Target, a beta-lactamase from Campylobacter pinnipediorum: MKFFYFLFFILLSLFANDDELLKEAQNAYKNYDCAKAEKLYKQLANKNNPDAIFTYAWLLEKGECVKRDYAEARKYYELGIKSDDVNVQKLSNYRLGLLLIANRGGDEDESNRVLSLWGTAERLGYFQASLAIGMLYLRGNIVEQNDKLAREYFNRACDNDIKEACTIISNLKIK

Starting binder, a nanobody: EVQLVESGGGVVQPGGSLRLSCVASRILSGFTPMAWYRQTPGNQRDWLATIYPFFFPVYADSVKGRFTVSRDNAKNTVYLQMNSLRPEDTALYYCRDEDEGYWGQGTLVTVSS

Co-folded model of the target and the binder:
Amino acid sequence: MKFFYFLFFILLSLFANDDELLKEAQNAYKNYDCAKAEKLYKQLANKNNPDAIFTYAWLLEKGECVKRDYAEARKYYELGIKSDDVNVQKLSNYRLGLLLIANRGGDEDESNRVLSLWGTAERLGYFQASLAIGMLYLRGNIVEQNDKLAREYFNRACDNDIKEACTIISNLKIK
Amino acid sequence: EVQLVESGGGVVQPGGSLRLSCVASRILSGFTPMAWYRQTPGNQRDWLATIYPFFFPVYADSVKGRFTVSRDNAKNTVYLQMNSLRPEDTALYYCRDEDEGYWGQGTLVTVSS
């Protein structure tokens, strides 16, 4: 093989290793090898691997295998909402909204952003976000209270297999 | 993968109390809604209560005022305090991670004289 083809093959092998590193990170996490899991997920997240971006943010939010850090989790979820991977995008929109509503990892005044993030997650097919939006309108401390909107969002969640939303509608007398 | 393990079930007389615990095998996010369900033979699982990180707990009418859900994030544990138990509360009780959809194995509660 000519020298240039050999170098080109080496470069291709370096790119192919990201899928192998992701499997290795997943196995390390499964087997409680936290030092290895943290190292590999962080490395892959910083290389823009979509699954690693989401997973590393989620580990930072939980404080599992990594020290809990809501500000750092927020940074990686912010990358995830820009991902081309639809699953990473929708889940990152949902999780980021949870951090913001709890006033974790950022500025306090982001209530309007929560609705936008969860609206995006719902539009991408994450109907747990429909339930969460319904709760915001039912409670009324983040947004103006609105029983009609709460019911509409709970109905959308219920109609999309979020069975808890169906039960909430039936047990709560929402106008 | 998360495993949820319920405990604290047993036999109790009508009017008695039990406290159920649900411990996760992995650390749960403090922002994960956690729920309790119960199941009698031949029936679907019935939702009982959900504890939310940003909202007051929500209860089914059948248990409102008698059951209290609570959470200890430091112990990675969710509780169900069950008071004024009735024979119809006899069931297998499950906790559930409402974000990821993981179920526990269940703990049996029997309310009988």

The site is mostly helical. The binder's CDR1 loop meets a charged patch around target E61, K62 and E64, CDR2 covers a hydrophobic surface around target M135, and CDR3 reaches target Y94 and R95. Numbering runs sequentially along each chain, and swaps are always in the binder. All structures and effects on binding here are computed predictions, not laboratory measurements.

## Mutant 1

F55 in CDR2 rests on target M135, L138 and R139, while D99 in CDR3 hydrogen-bonds to target Y94 and salt-bridges R95. What does F55W/D99F do to target engagement?

Result: Engagement is predicted to be much weaker, with no reliable placement of the binder. Added bulk and a lost salt bridge arrive together, so neither can be blamed alone.

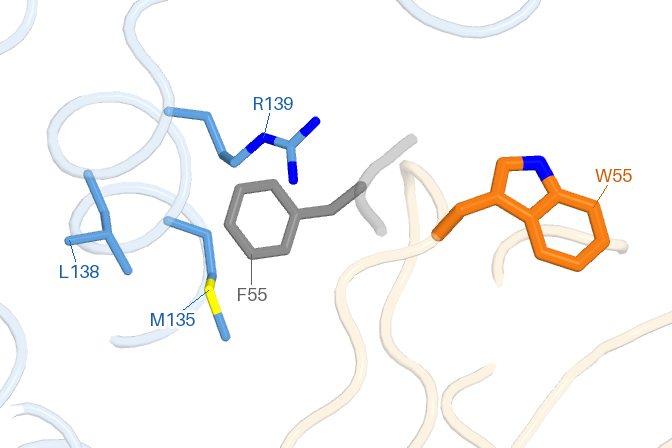
F55W beside target M135, L138 and R139, with the old side chain gray, the new one orange and target residues blue. Here and below, any dashes link polar atoms that lie close in one sampled model; some don't hold up in repeat predictions, and the text doesn't count them.

## Mutant 2

G30 in CDR1 has no steady partner, V58 in CDR2 grazes target M135, and D99 pairs with target R95. Is G30I/V58Y/D99F favorable for binding?

Result: No, it is predicted to be unfavorable. All three residues grow, but the complex is too uncertain to show whether crowding matters.

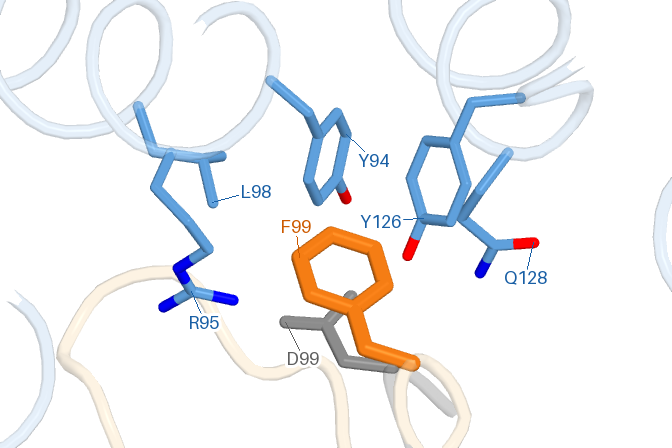
D99F near target Y94, R95 and Y126.

## Mutant 3

R26 in CDR1 salt-bridges target E64, lies against Y29 and Y32, and hydrogen-bonds to the Y29 backbone. D99 bonds to target Y94 and R95. Is R26H/D99S a stronger or weaker binder than the start?

Result: A much weaker one in the model, with no dependable pose. Shorter, largely neutral side chains probably forfeit both salt bridges.

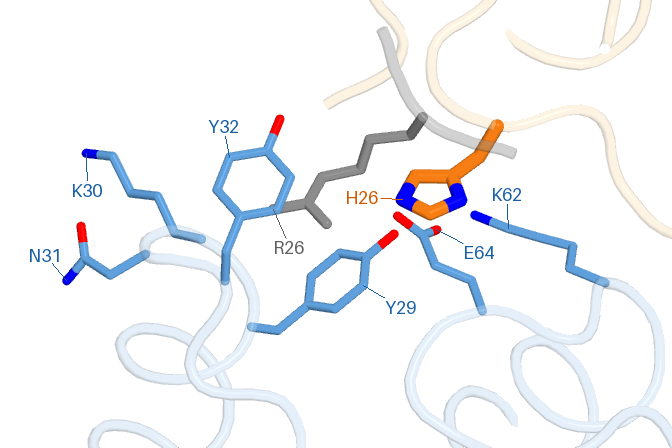
R26H near target Y29, Y32 and E64.

## Mutant 4

F31 in CDR1 sits among target E61, Y70, L98, L99 and A102. In CDR2, F54 touches target L98 and I101, and F55 covers target M135. How does F31W/F54V/F55N affect engagement?

Result: Predicted engagement falls sharply, and the binder's position is uncertain. Shrinking two CDR2 rings may strip away hydrophobic packing, though the larger W31 could also contribute.

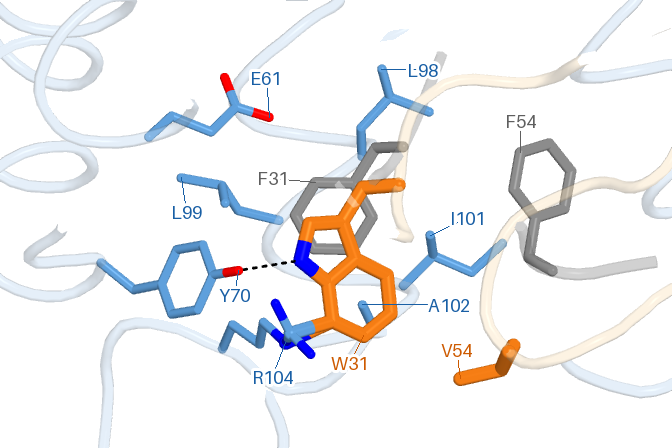
F31W and F54V near target Y70, L98, I101 and A102.

## Mutant 5

R26 pairs with target E64, S29 in CDR1 hydrogen-bonds to target E61 and R95, and F55 lies on target M135. Does R26S/S29D/F55M favor binding?

Result: No, the prediction is strongly unfavorable and gives no trustworthy complex. Removing a positive charge and adding a negative one plausibly suits the target's two glutamates poorly.

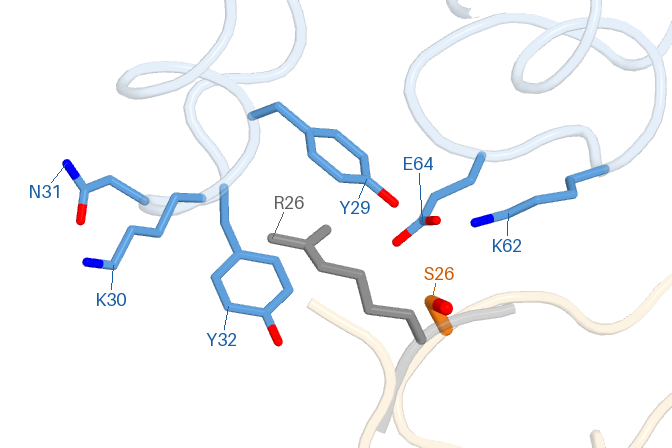
R26S near target Y29, Y32 and E64.

## Mutant 6

S29 bonds to target E61 and R95, F31 nestles by target L98 and L99, and Y52 in CDR2 touches target M135. Is S29A/F31L/Y52F stronger or weaker than the start?

Result: Much weaker, by prediction, without a settled pose. Losing two hydroxyls and an aromatic ring may cost both hydrogen bonding and packing.

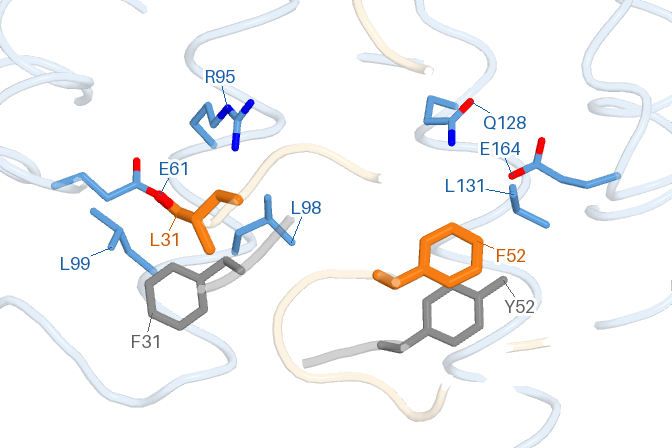
F31L and Y52F near target E61, L98, L131 and E164.

## Mutant 7

F56 in CDR2 has no steady partner, V58 grazes target M135, and D99 bonds to target Y94 and R95. What follows for engagement from F56D/V58Y/D99F?

Result: Engagement is predicted to be stronger, and this becomes the best design so far. F99 lies among target F54, L91, Y94, R95 and Y126, with a backbone hydrogen bond to Y126. Y58 reaches target I168, and D56 brushes target R139.

Broader packing may repay the lost salt bridge. Yet mutant 2 also carries V58Y/D99F, so adding F56D or keeping G30 apparently matters here.

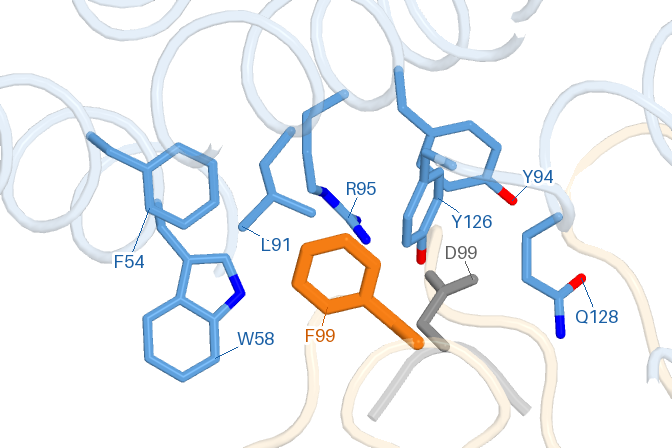
D99F among target F54, L91, Y94, R95 and Y126.

## Mutant 8

L28 in CDR1 only skims target K62, while F99 occupies the patch around target L91 and Y94. Is L28Y/F99L a favorable change?

Result: No, it is modelled as far worse, with no reliable placement. Leucine may cover this partly aromatic patch less well than a ring, or Y28 may disturb CDR1.

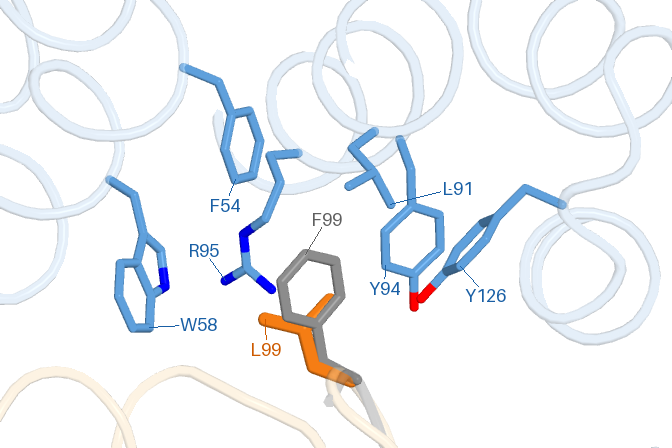
F99L among target F54, W58, L91 and Y94.

## Mutant 9

I27 in CDR1 touches target K62 and E64, with backbone hydrogen bonds to both. F31 now contacts target E61, Y70, L99, A102 and R104. Is I27V/F31M stronger or weaker than the best design so far?

Result: A stronger predicted binder, and both swaps carry forward. V27 keeps the packing without those bonds. M31 touches target E61 and A102 and makes a backbone hydrogen bond to target R95, which also gains a bond from binder T32. Flexible methionine may let the loop settle differently, though neither swap is tested alone.

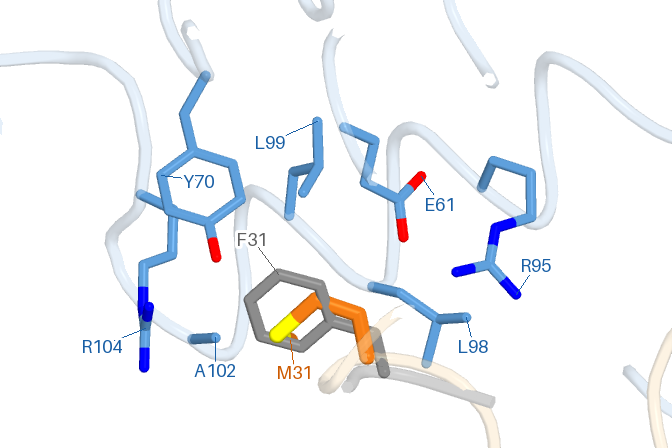
F31M near target E61, R95 and A102.

## Mutant 10

V27 rests against target K62 and E64, and P33 in CDR1 just reaches target Y94. What does V27I/P33W do to engagement?

Result: Computed engagement is much weaker, with no convincing pose. Isoleucine is accommodated in earlier designs, but may fit poorly once the same loop trades proline for tryptophan.

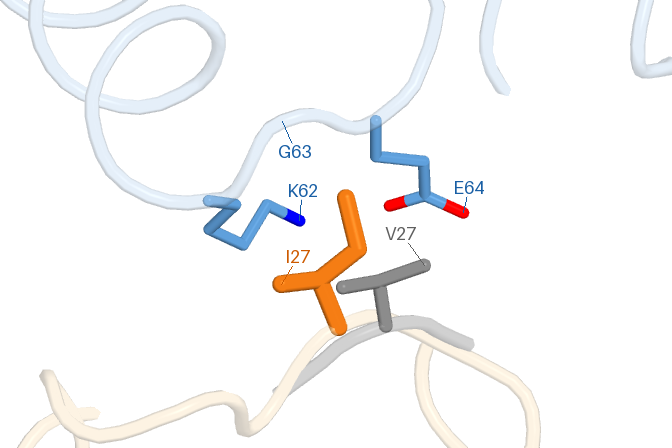
V27I beside target K62, G63 and E64.

## Mutant 11

V27 touches target K62 and E64, P33 skims target Y94, and F55 now contacts target M135, L136, R139 and N141. Is V27I/P33W/F55W favorable?

Result: No, it is predicted to be highly unfavorable. The larger ring at 55 does not rescue the CDR1 pair, and there are no dependable contacts to explain why.

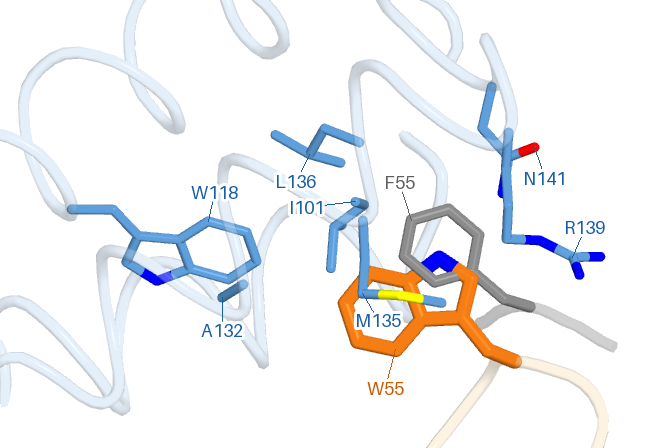
F55W near target I101, M135, L136 and R139.

## Mutant 12

R26 holds target Y29, Y32 and E64, and F55 lies against target M135 and L136. Does R26Y/F55L make a stronger or weaker binder?

Result: A far weaker one is predicted, with its position unresolved. Tyrosine cannot replace the salt bridge and leucine offers less surface, either of which could matter.

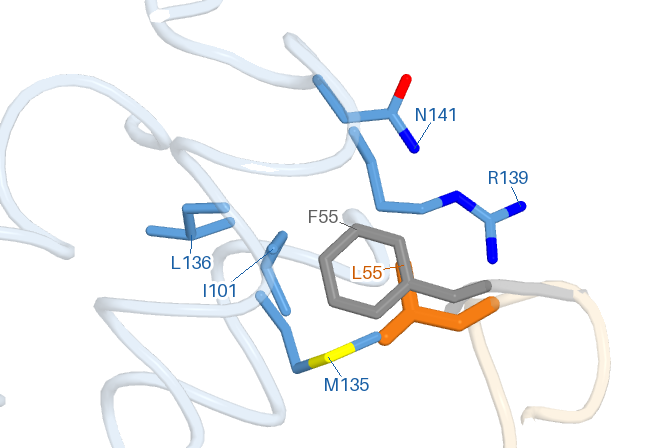
F55L near target M135, L136 and R139.

## Mutant 13

V27 touches target K62 and E64, E98 in CDR3 sits near the like charge of target E164, and F99 covers the patch around target W58 and Y94. How does V27I/E98D/F99D affect engagement?

Result: Modelled engagement is weaker. D99 regains its bonds to target Y94 and R95, while I27 and D98 make backbone hydrogen bonds to target K62 and Q128, respectively. However, the ring's broad packing disappears, and binder M31 and T32 lose their bonds to target R95. The restored salt bridge seems insufficient compensation.

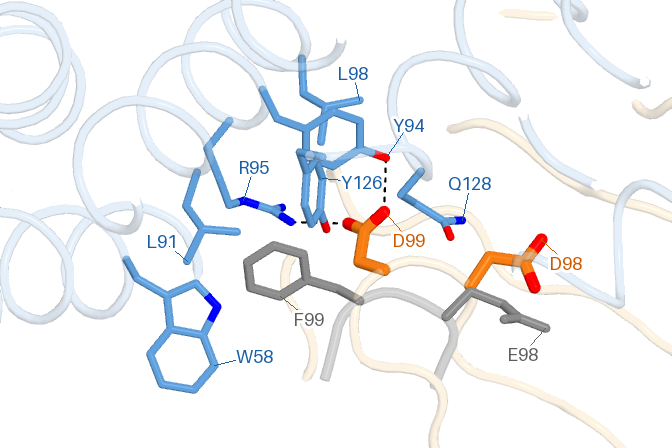
F99D and E98D near target Y94, R95 and Q128.

## Mutant 14

T32 in CDR1 hydrogen-bonds to target R95, and Y58 lies against target M135, L138 and I168. Does T32N/Y58H favor binding?

Result: No, the prediction is unfavorable. N32 keeps the bond, but the smaller H58 loses target L138. Backbone hydrogen bonds from binder M31 to target R95 and binder D56 to target R139 also vanish. Histidine may suit this hydrophobic surface less well, though T32N could share the blame.

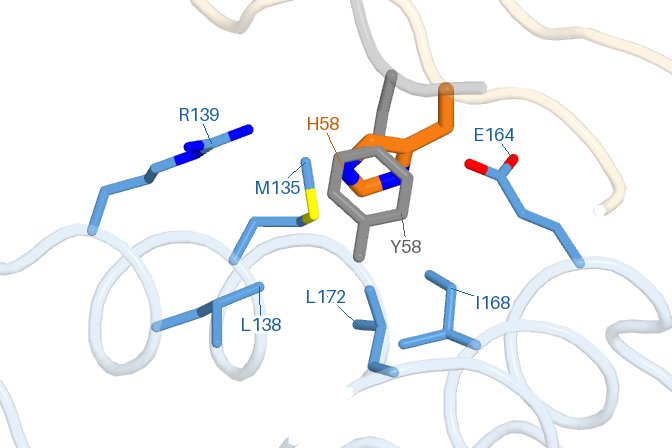
Y58H near target M135, L138 and I168.

## Mutant 15

T32 bonds to target R95, binder F54 touches target L98, I101 and W118, and Y58 contacts target M135, L138 and I168. Is T32E/F54Y/Y58R stronger or weaker than the best design so far?

Result: Much weaker in the model, which finds no reliable complex. A hydroxyl at 54 and a charge at 58 may be costly to bury against nonpolar partners.

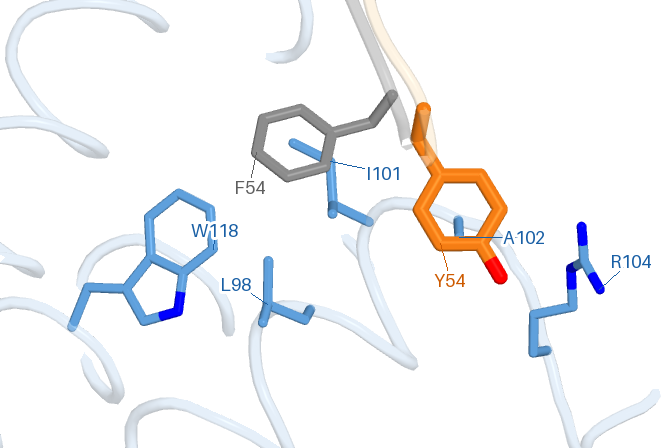
F54Y near target L98, I101 and W118.

## Mutant 16

V27 meets target K62 and E64, F55 covers target M135 and L136, and E98 lies near target E164. What does V27I/F55E/E98L mean for engagement?

Result: Far weaker engagement is expected, and the pose is uncertain. Placing glutamate on a largely hydrophobic patch may outweigh any relief of repulsion at 98.

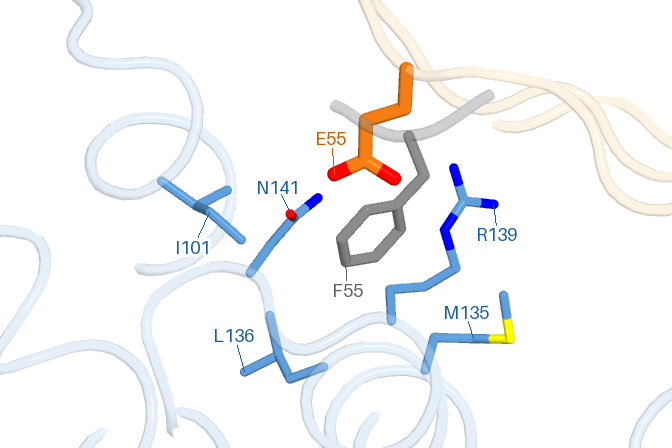
F55E near target M135, L136 and R139.

## Mutant 17

G30 lacks a steady partner, P33 grazes target Y94, and F55 contacts target M135, L136, R139 and N141. Is G30I/P33W/F55W favorable?

Result: Yes, it is predicted to be favorable, and all three swaps are kept. W33 lies on target L131 and A132, W55 adds target I101 to the old ring's partners, and I30 brushes target Y70 and R104. Binder Y59 and D61 gain backbone hydrogen bonds to target N171, while M31 loses target E61 and R95.

The tryptophans plausibly add hydrophobic packing. Mutant 11 has both too, so their value seems to depend on adding I30, keeping V27, or both.

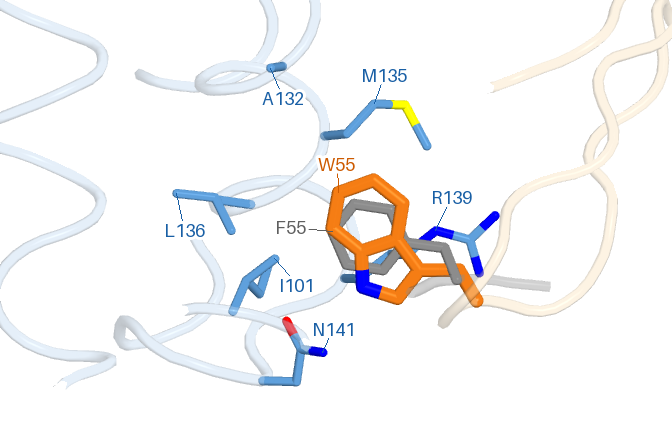
F55W among target I101, M135, L136, R139 and N141.

## What does this target want?

Mutant 17 is the best design overall and is predicted to bind far better than the start. It carries I27V/G30I/F31M/P33W/F55W/F56D/V58Y/D99F.

Final sequence: EVQLVESGGGVVQPGGSLRLSCVASRVLSIMTWMAWYRQTPGNQRDWLATIYPFWDPYYADSVKGRFTVSRDNAKNTVYLQMNSLRPEDTALYYCRDEFEGYWGQGTLVTVSS

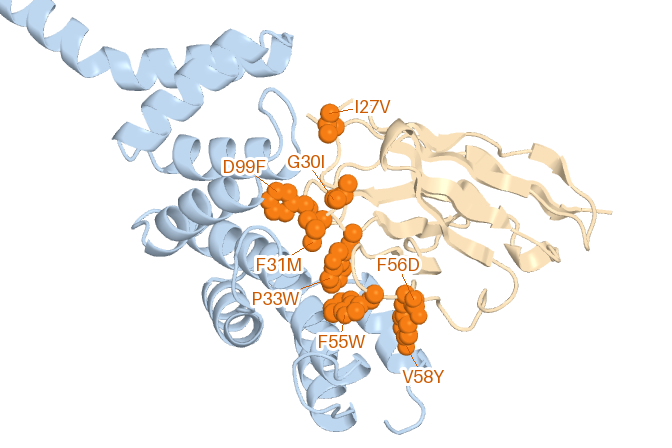
The final complex, with the target pale blue, the binder pale orange and side chains that differ from the start as orange spheres.

The predictions favor broad aromatic packing. Binder F99 covers target F54, W58, L91, Y94 and R95, and W33 covers target L131 and A132. In CDR2, F54 meets target L98 and I101, W55 the patch around target M135, and Y58 target L138 and I168. Framework W47 adds packing around target T167.

They also favor matched polar partners: binder R26 with target E64, S29 with target E61, T50 and Y52 with target E164, and E98 with target Y94 and R95.

The modelled losses argue against replacing R26 or S29, or putting smaller or more polar residues at binder positions 54, 55 and 99, or histidine or arginine in place of Y58. Every mutant combines swaps, so these preferences are inferences. Because F99, W33 and W55 appear in both gains and losses, the predictions support them best alongside V27, I30, M31 and D56.